Design review of a minibinder against a DUF6848 domain-containing protein

The target is a DUF6848 domain-containing protein from Eubacteriales.

Target sequence: MEQNKKAATKLEELREAYKSTGKKVYEVTITIEEDDESKKELGFIFRKPNTASYDRYMKMASASSTKAIRTFIQDNIVPEQEEELRDVVEEYPASAISIGEKLLYMLGLSKATSVKKL

Starting binder sequence: MTLIERMKAEINETRQRLAAQHADVLRQLMAREGEDNEVVRRLRERQSALFHALVRLDNAEEFLDALQAAQQ

Co-folded model of the target and the binder:
């Protein structure tokens, strides 16, 4: 309980920091079901992918979509969350697919900074 | 060539075709950045469907890899 509250507070602070910069960012939220009856919600903030990042994703996807999407999300995660994302993907490999699906779906949203909020 | 090897080759060929279609859809979405219309909505539906299809092909190949390893 306290760790989830701390994580939510850090995410809120990070969200406000990026909002103040005016840079376009995308917030993706996923729900992780642990082996027990517990669930946790994690939020990740991504920078707008550039052309090179998209080109690398598209090239890699012809060999492995899973590896391509893991690379894509790690390329575009904000620096403050690089380690957190890496750790989550290592513990829950399917999370990369969920996160990547949502990030790819947000492509082209010029006037929106988030598709989903908690 | 074994049945499993043939199936993996067919998965790879299909992956290459679907990945090309997915890349084309992504390029169209990038070119239409900022638009909010029915064309973009359909492109996003196609993008999502292609993404999921590609993930399922990876899962199928992983399953075939496991079957092949069990035969050794």
């Amino acid at each position: 309980m306290e760790q989830n509250k701390k994580a939510a507070t850090k995410l809120e602070e990070l969200r406000e920091a990026y909002k103040s910069t005016g840079k376009k960012v995308y917030e993706v939220t996923i729900t992780i079901e642990e082996d027990d009856e517990s669930k946790k919600e994690l939020g990740f903030i991504f920078r707008k992918p550039n052309t090179a990042s998209y080109d690398r994703y598209m090239k890699m996807a012809s060999a492995s979509s899973t590896k391509a999407i893991r690379t894509f999300i790690q390329d575009n995660i904000v620096p403050e969350q690089e380690e957190e994302l890496r750790d989550v993907v290592e513990e829950y490999p399917a999370s990369a697919i969920s996160i990547g699906e949502k990030l790819l779906y947000m492509l082209g949203l010029s006037k929106a900074t988030s598709v989903k909020k908690l | 060539m074994t049945l499993i090897e043939r199936m993996k080759a067919e998965i790879n060929e299909t992956r290459q075709r679907l990945a090309a279609q997915h890349a084309d859809v992504l390029r169209q979405l990038m070119a239409r950045e900022g638009e909010d219309n029915e064309v973009v909505r359909r492109l996003r539906e196609r993008q999502s469907a292609l993404f999921h299809a590609l993930v399922r092909l990876d899962n199928a190949e992983e399953f075939l890899d496991a079957l092949q390893a069990a035969q050794q």

All structures and effects described here are computed, from predicted complexes assessed at their interface, and none has been measured.

Trial 1 makes F51N in the binder's second helix, and predicted binding is greatly reduced. In the starting design, which is the current lead, F51 lies against target I69, I97, E101 and L104. With asparagine, the binder has no reliable placement on the target. A small polar amide is probably a poor substitute for an aromatic ring on this largely hydrophobic patch.

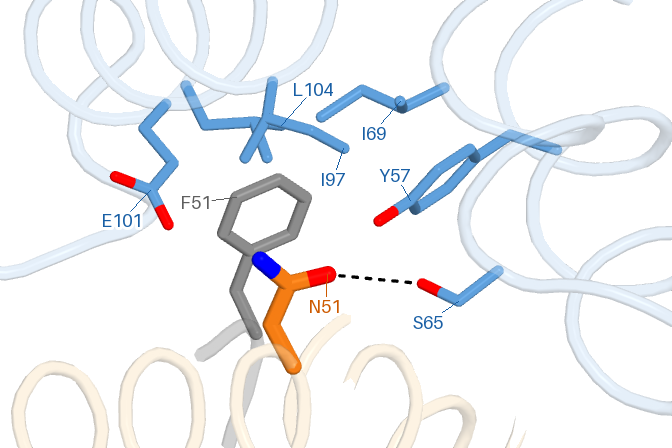
F51N near target I69, I97, E101 and L104, with the old side chain in gray, the new one in orange and target residues in blue. Here and below, any dashes link polar atoms that lie close in one sampled model; some don't hold up in repeat predictions, and the text doesn't count them.

Trial 2, D58H, farther along the same helix, sharply reduces predicted binding. The aspartate sits against target S64 and S65 and hydrogen bonds to the backbone of S65 and T66, as well as the T66 side chain. The histidine variant cannot be docked with confidence. A compact carboxylate suits such a cluster of hydrogen bond donors, and a bulkier, mostly neutral ring likely cannot reproduce the arrangement.

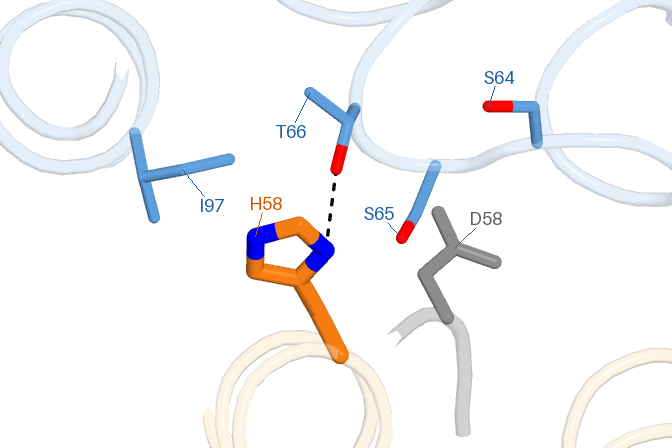
D58H beside target S64, S65 and T66.

Trial 3 introduces R15E in the first helix. Predicted binding is heavily reduced. R15 rests on target S62 and A63, whereas the glutamate leaves the complex ill defined. The new negative charge may be unwelcome here, but the arginine has no salt bridge to lose, so its contacts do not explain an effect this large.

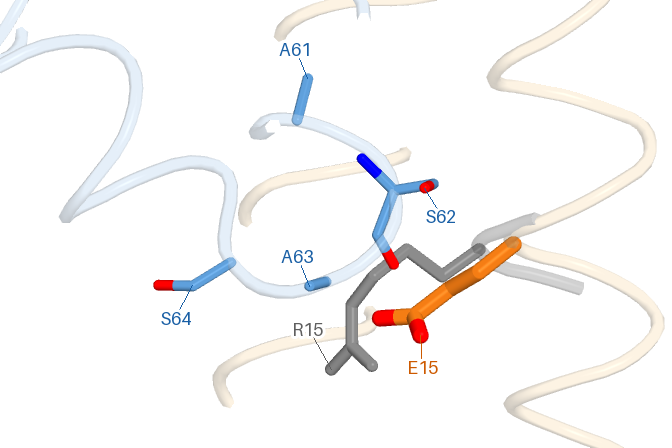
R15E near target S62 and A63.

In trial 4, A23V in the first helix reduces predicted binding. Alanine and valine both touch target M58, so the larger side chain finds no new partner. The likely reading is that space against the methionine is tight, and valine's lower helix propensity may add to the cost.

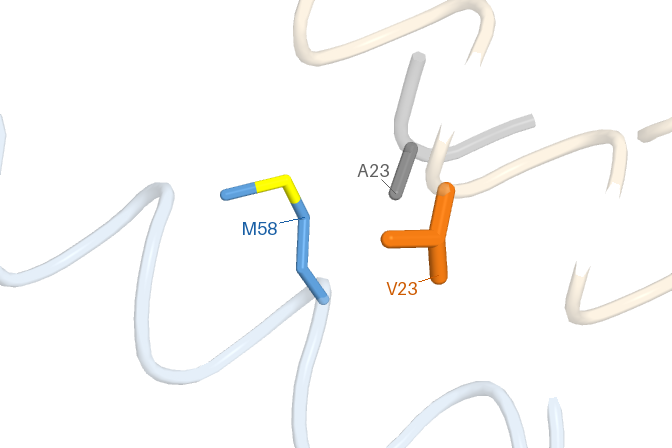
A23V against target M58.

Trial 5 combines R44N+F51I in the second helix, and predicted binding is much reduced. R44 lies along target Y105 and L109 and hydrogen bonds to the backbone of Y105 and L107. The variant has no dependable binding mode. Asparagine may be too short to reach those backbone groups, and isoleucine, though hydrophobic, lacks the broad face that F51 presents to the target. The pair does not show how the loss divides between them.

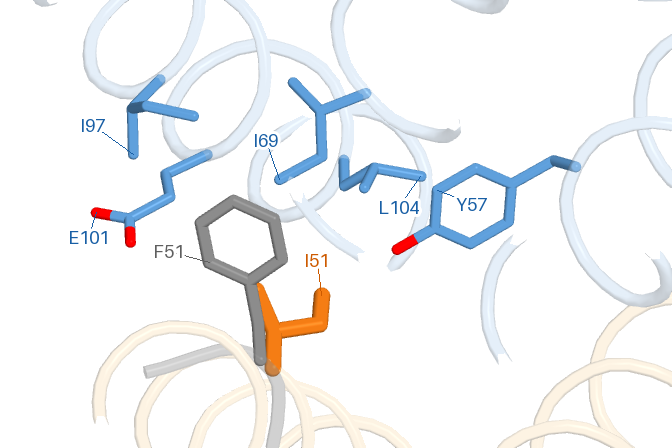
F51I near target I69, I97, E101 and L104.

With R15S+R44K in trial 6, one mutation in each helix, predicted binding is essentially unchanged. Binder S15 only grazes target S62, and K44 keeps contact with target Y105 but gives up the arginine's hydrogen bonds. Elsewhere, new hydrogen bonds join the binder's L54 backbone to target S65 and its D58 to target S64, perhaps compensating. Neither arginine appears indispensable, which suggests that R15E suffers from the added acid more than from the missing arginine. The current lead stays.

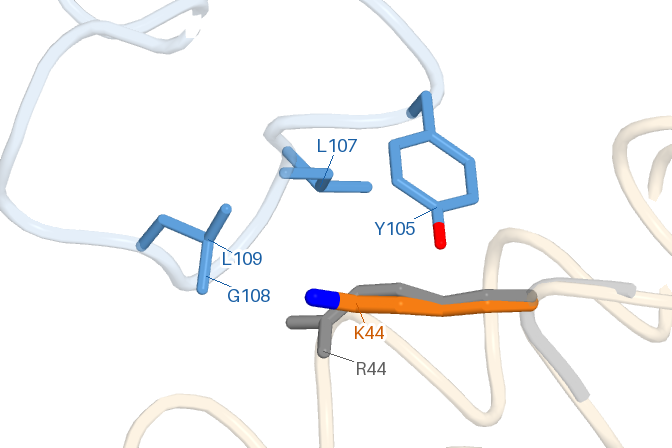
R44K beside target Y105, L107, G108 and L109.

Trial 7 returns to the first helix with A23L, and predicted binding is severely reduced. The alanine's contact with target M58 gives way to a complex with no trustworthy arrangement. Leucine is comfortable in helices, so bulk is the better explanation for both substitutions here: valine is costly, and the larger leucine more so.

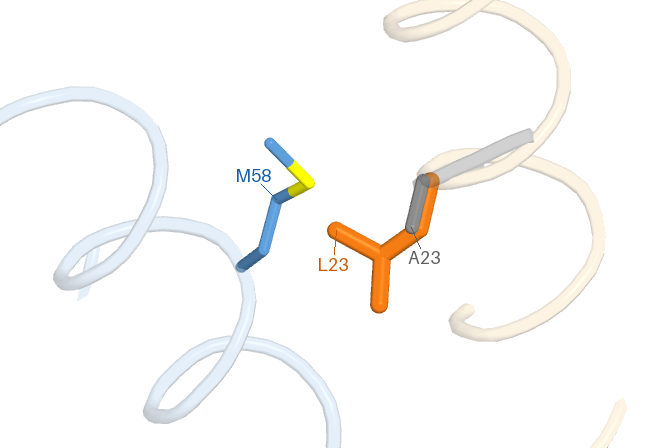
A23L next to target M58.

Trial 8 pairs R15E+M30Q, both in the first helix, and greatly reduces predicted binding. In the current lead, R15 meets target S62 and A63, and M30 lies on target Y54. The variant yields no credible complex. Glutamine may suit the tyrosine ring less well than methionine does, but R15E is very damaging alone, so little can be concluded about position 30.

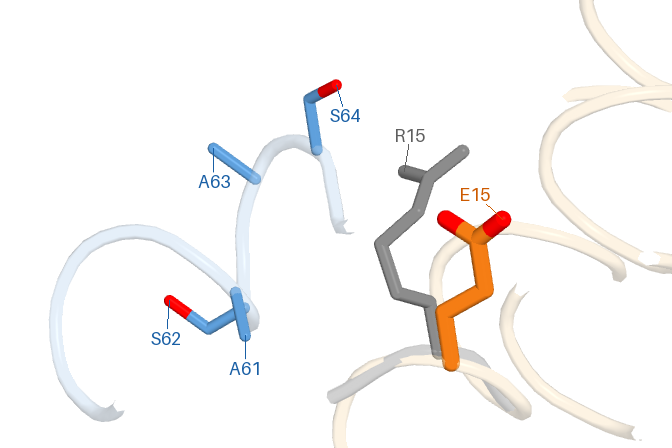
R15E near target S62 and A63, with the variant laid onto the earlier design's pose.

For E33T+D58H in trial 9, predicted binding is again far weaker. E33, in the loop between the binder's helices, forms a salt bridge with target K48 and touches target G108. Threonine cannot supply that charge, and histidine replaces the aspartate that grips target S64 to T66. The binder's position becomes uncertain, as with D58H alone, so the value of the salt bridge remains open.

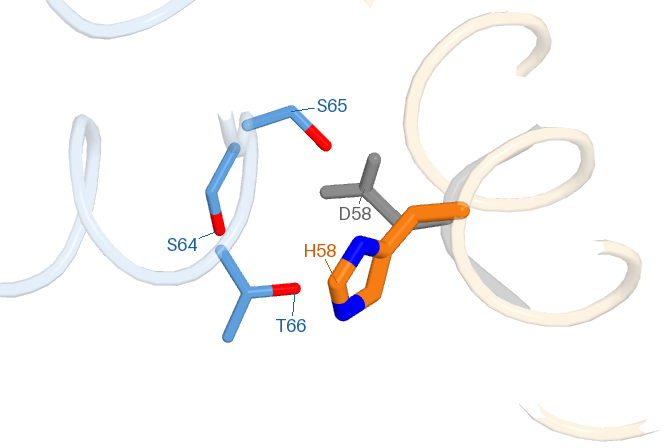
D58H alongside target S64, S65 and T66.

Trial 10 places a leucine in each helix with A19L+V55L, and predicted binding is reduced. Binder L19 adds target A61 to the alanine's contact with S62, while L55 adds target S65 to the valine's contact with I97. However, binder R15 leaves target A63, binder R27 leaves target M58, and binder D58 loses its bond to the T66 side chain. The extra bulk, from either mutation or both, seems to shift the binder away from better contacts.

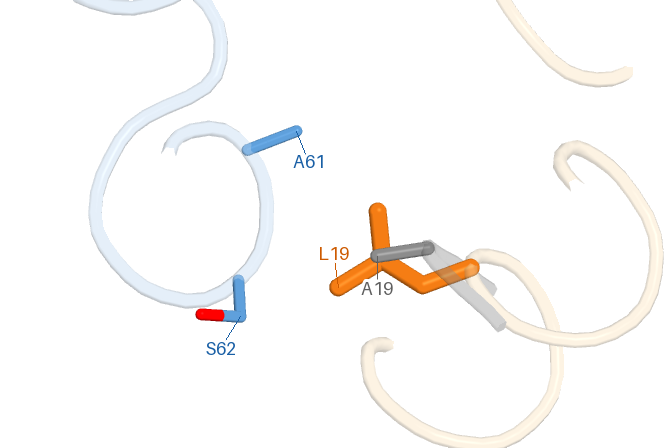
A19L against target A61 and S62.

Trial 11 tests R15S+F51K, and predicted binding is strongly reduced. The contacts of R15 with target S62 and A63, and of F51 with the patch around target I97, give way to an unresolved placement. Since R15S is tolerated in trial 6, the lysine is the likelier cause. Its charge would be costly to bury among hydrophobic residues, even with target E101 close by.

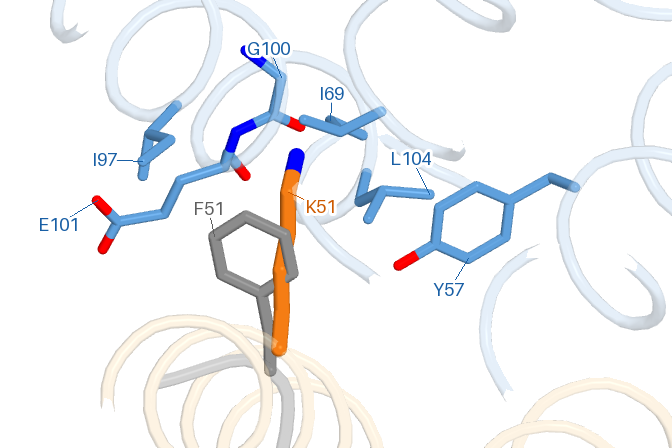
F51K near target I69, I97, E101 and L104, with the variant laid onto the earlier design's pose.

In trial 12, N12I+F51E brings a large reduction in predicted binding. N12, in the first helix, only brushes target S62, while F51 is well engaged, and the variant has no convincing fit. Glutamate would put a negative charge on the hydrophobic patch and beside target E101. That agrees with the other results at position 51, although N12I may contribute.

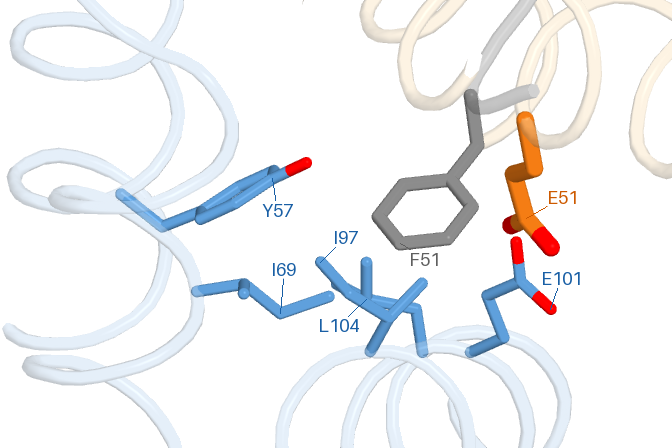
F51E near target I69, I97, E101 and L104.

Trial 13 makes A19I+L54F, one in each helix. Predicted binding is drastically reduced. Binder A19 sits on target S62 and binder L54 has only a marginal contact with target S65; with both enlarged, no orientation is reliably predicted. Crowding is a plausible cause, in line with trial 10, but neither mutation is isolated.

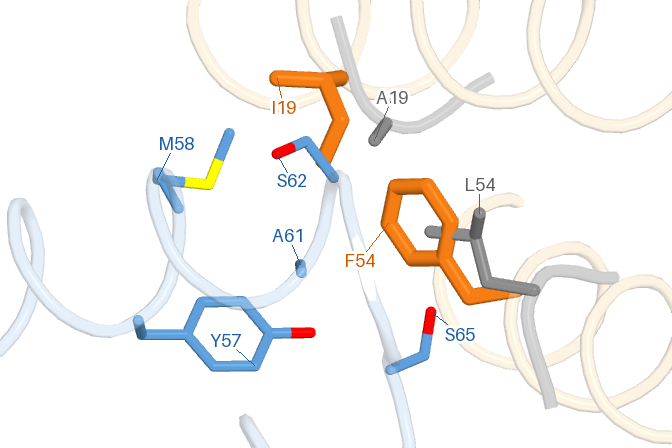
A19I+L54F near target Y57, M58, A61, S62 and S65.

Trial 14 makes D36E in the binder's connecting loop, and predicted binding is improved. The aspartate has no consistent contact with the target, whereas the glutamate, one methylene longer, just reaches target S110. So faint a contact hardly explains the gain, and an effect on the loop's shape is possible. D36E is carried forward in the current lead.

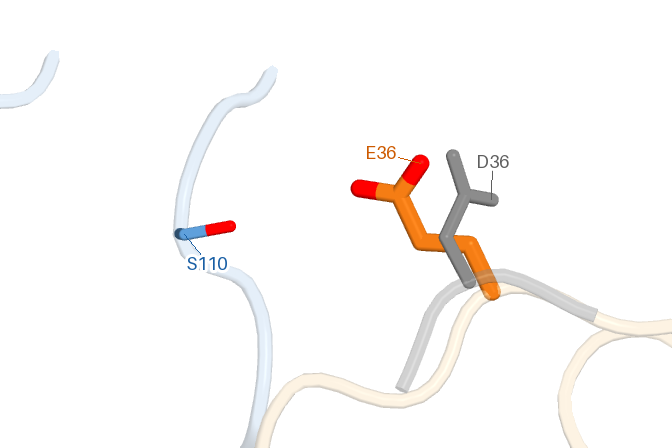
D36E near target S110.

Trial 15 adds R44K+Q47G in the second helix, which improves predicted binding. K44 keeps the packing and backbone hydrogen bond with target Y105, but not the arginine's contacts with L107 and L109. Q47 only skims target L104, whereas G47 hydrogen bonds through its backbone to Y105. Binder H22 also gains a hydrogen bond to Y105, and binder L26 now meets L104 and Y105, while binder E33 and D58 lose their packing on target G108 and S65, respectively. Removing the glutamine side chain plausibly lets the tyrosine settle between the binder's helices, though Q47G is not tested alone. Both mutations join the current lead.

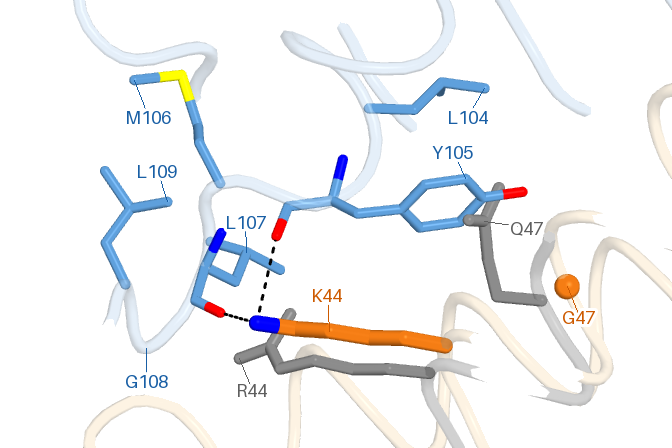
R44K+Q47G around target L104, Y105, L107 and L109.

With L26F+E33D in trial 16, in the first helix and the loop, predicted binding is greatly reduced. Binder L26 touches target Y57, M58, L104 and Y105, and phenylalanine trades Y57 for Y54. The shorter D33 loses the salt bridge to target K48 and the contact with L107, bonding instead to the G108 backbone. Binder H22 switches its hydrogen bond from target Y105 to Y57, and binder R27 and M30 lose target M58 and T51, respectively. New bonds from binder E36 to target S110 and from the binder's S48 backbone to Y105 do not make up the difference. The ring may disturb a snug site, the lost salt bridge may matter, or both.

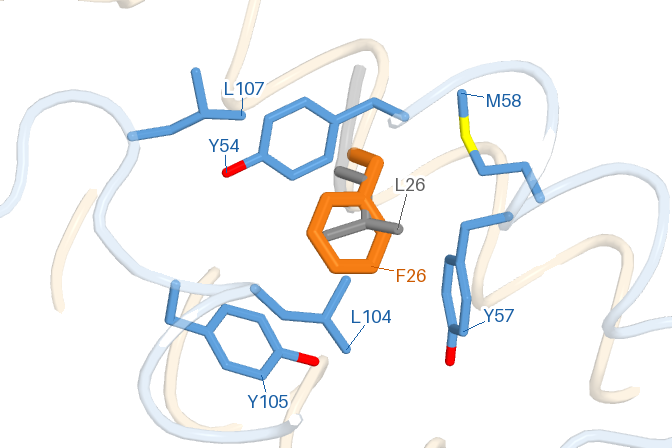
L26F among target Y54, Y57, M58, L104 and Y105.

Trial 17 makes A49Q+N59Y in the second helix, and predicted binding is improved. Position 49 has no lasting target contact before or after. Y59, unlike the asparagine, lightly touches target T66 and I97, and neighboring binder D58 gains a hydrogen bond to target S64 and packing on T66. The tyrosine may help seat this part of the helix, but a contribution from A49Q cannot be excluded. Both are kept.

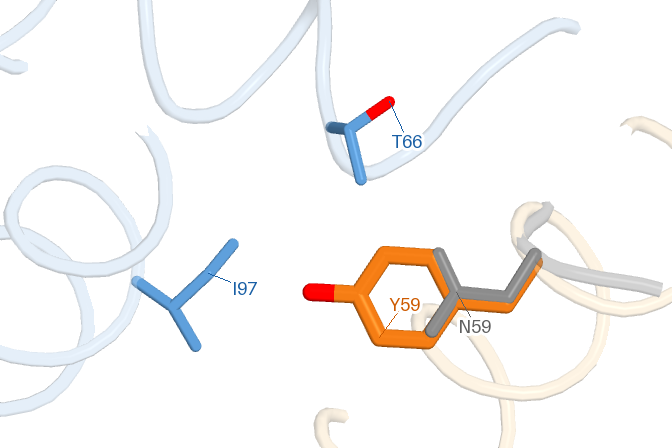
N59Y near target T66 and I97.

The best design overall is D36E+R44K+Q47G+A49Q+N59Y, whose interface is confidently modelled and whose predicted binding is greatly improved over the start.

Final binder sequence: MTLIERMKAEINETRQRLAAQHADVLRQLMAREGEENEVVRRLKERGSQLFHALVRLDYAEEFLDALQAAQQ

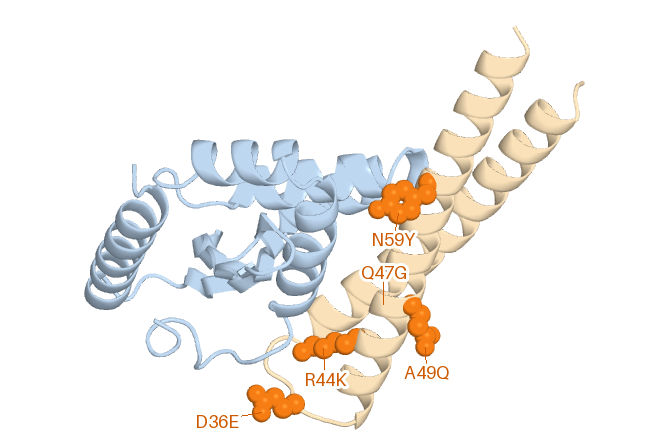
The final complex, with the target in pale blue, the binder in pale orange and side chains that differ from the start as orange spheres.

The predictions favor a binder anchored by phenylalanine at position 51, on target I69, I97, E101 and L104, and aspartate at 58, hydrogen bonded to target S64 to T66. They also favor a small residue at 23, where alanine faces target M58. Target Y105 appears best enclosed by binder H22, L26, L29, K44, G47 and S48, while binder S48 and H52 hydrogen bond to target E101. On evidence from paired mutations, the preferred choices include alanine at 19, leucine at 26, valine at 55 and a glutamate at 33 long enough to reach target K48. At the edges, the models favor glutamate at 36 and, together with Q49, tyrosine at 59.

The predictions argue against polar or charged residues at binder position 51, histidine at 58, glutamate at 15, and added bulk where the first helix lies against target M58 and probably S62.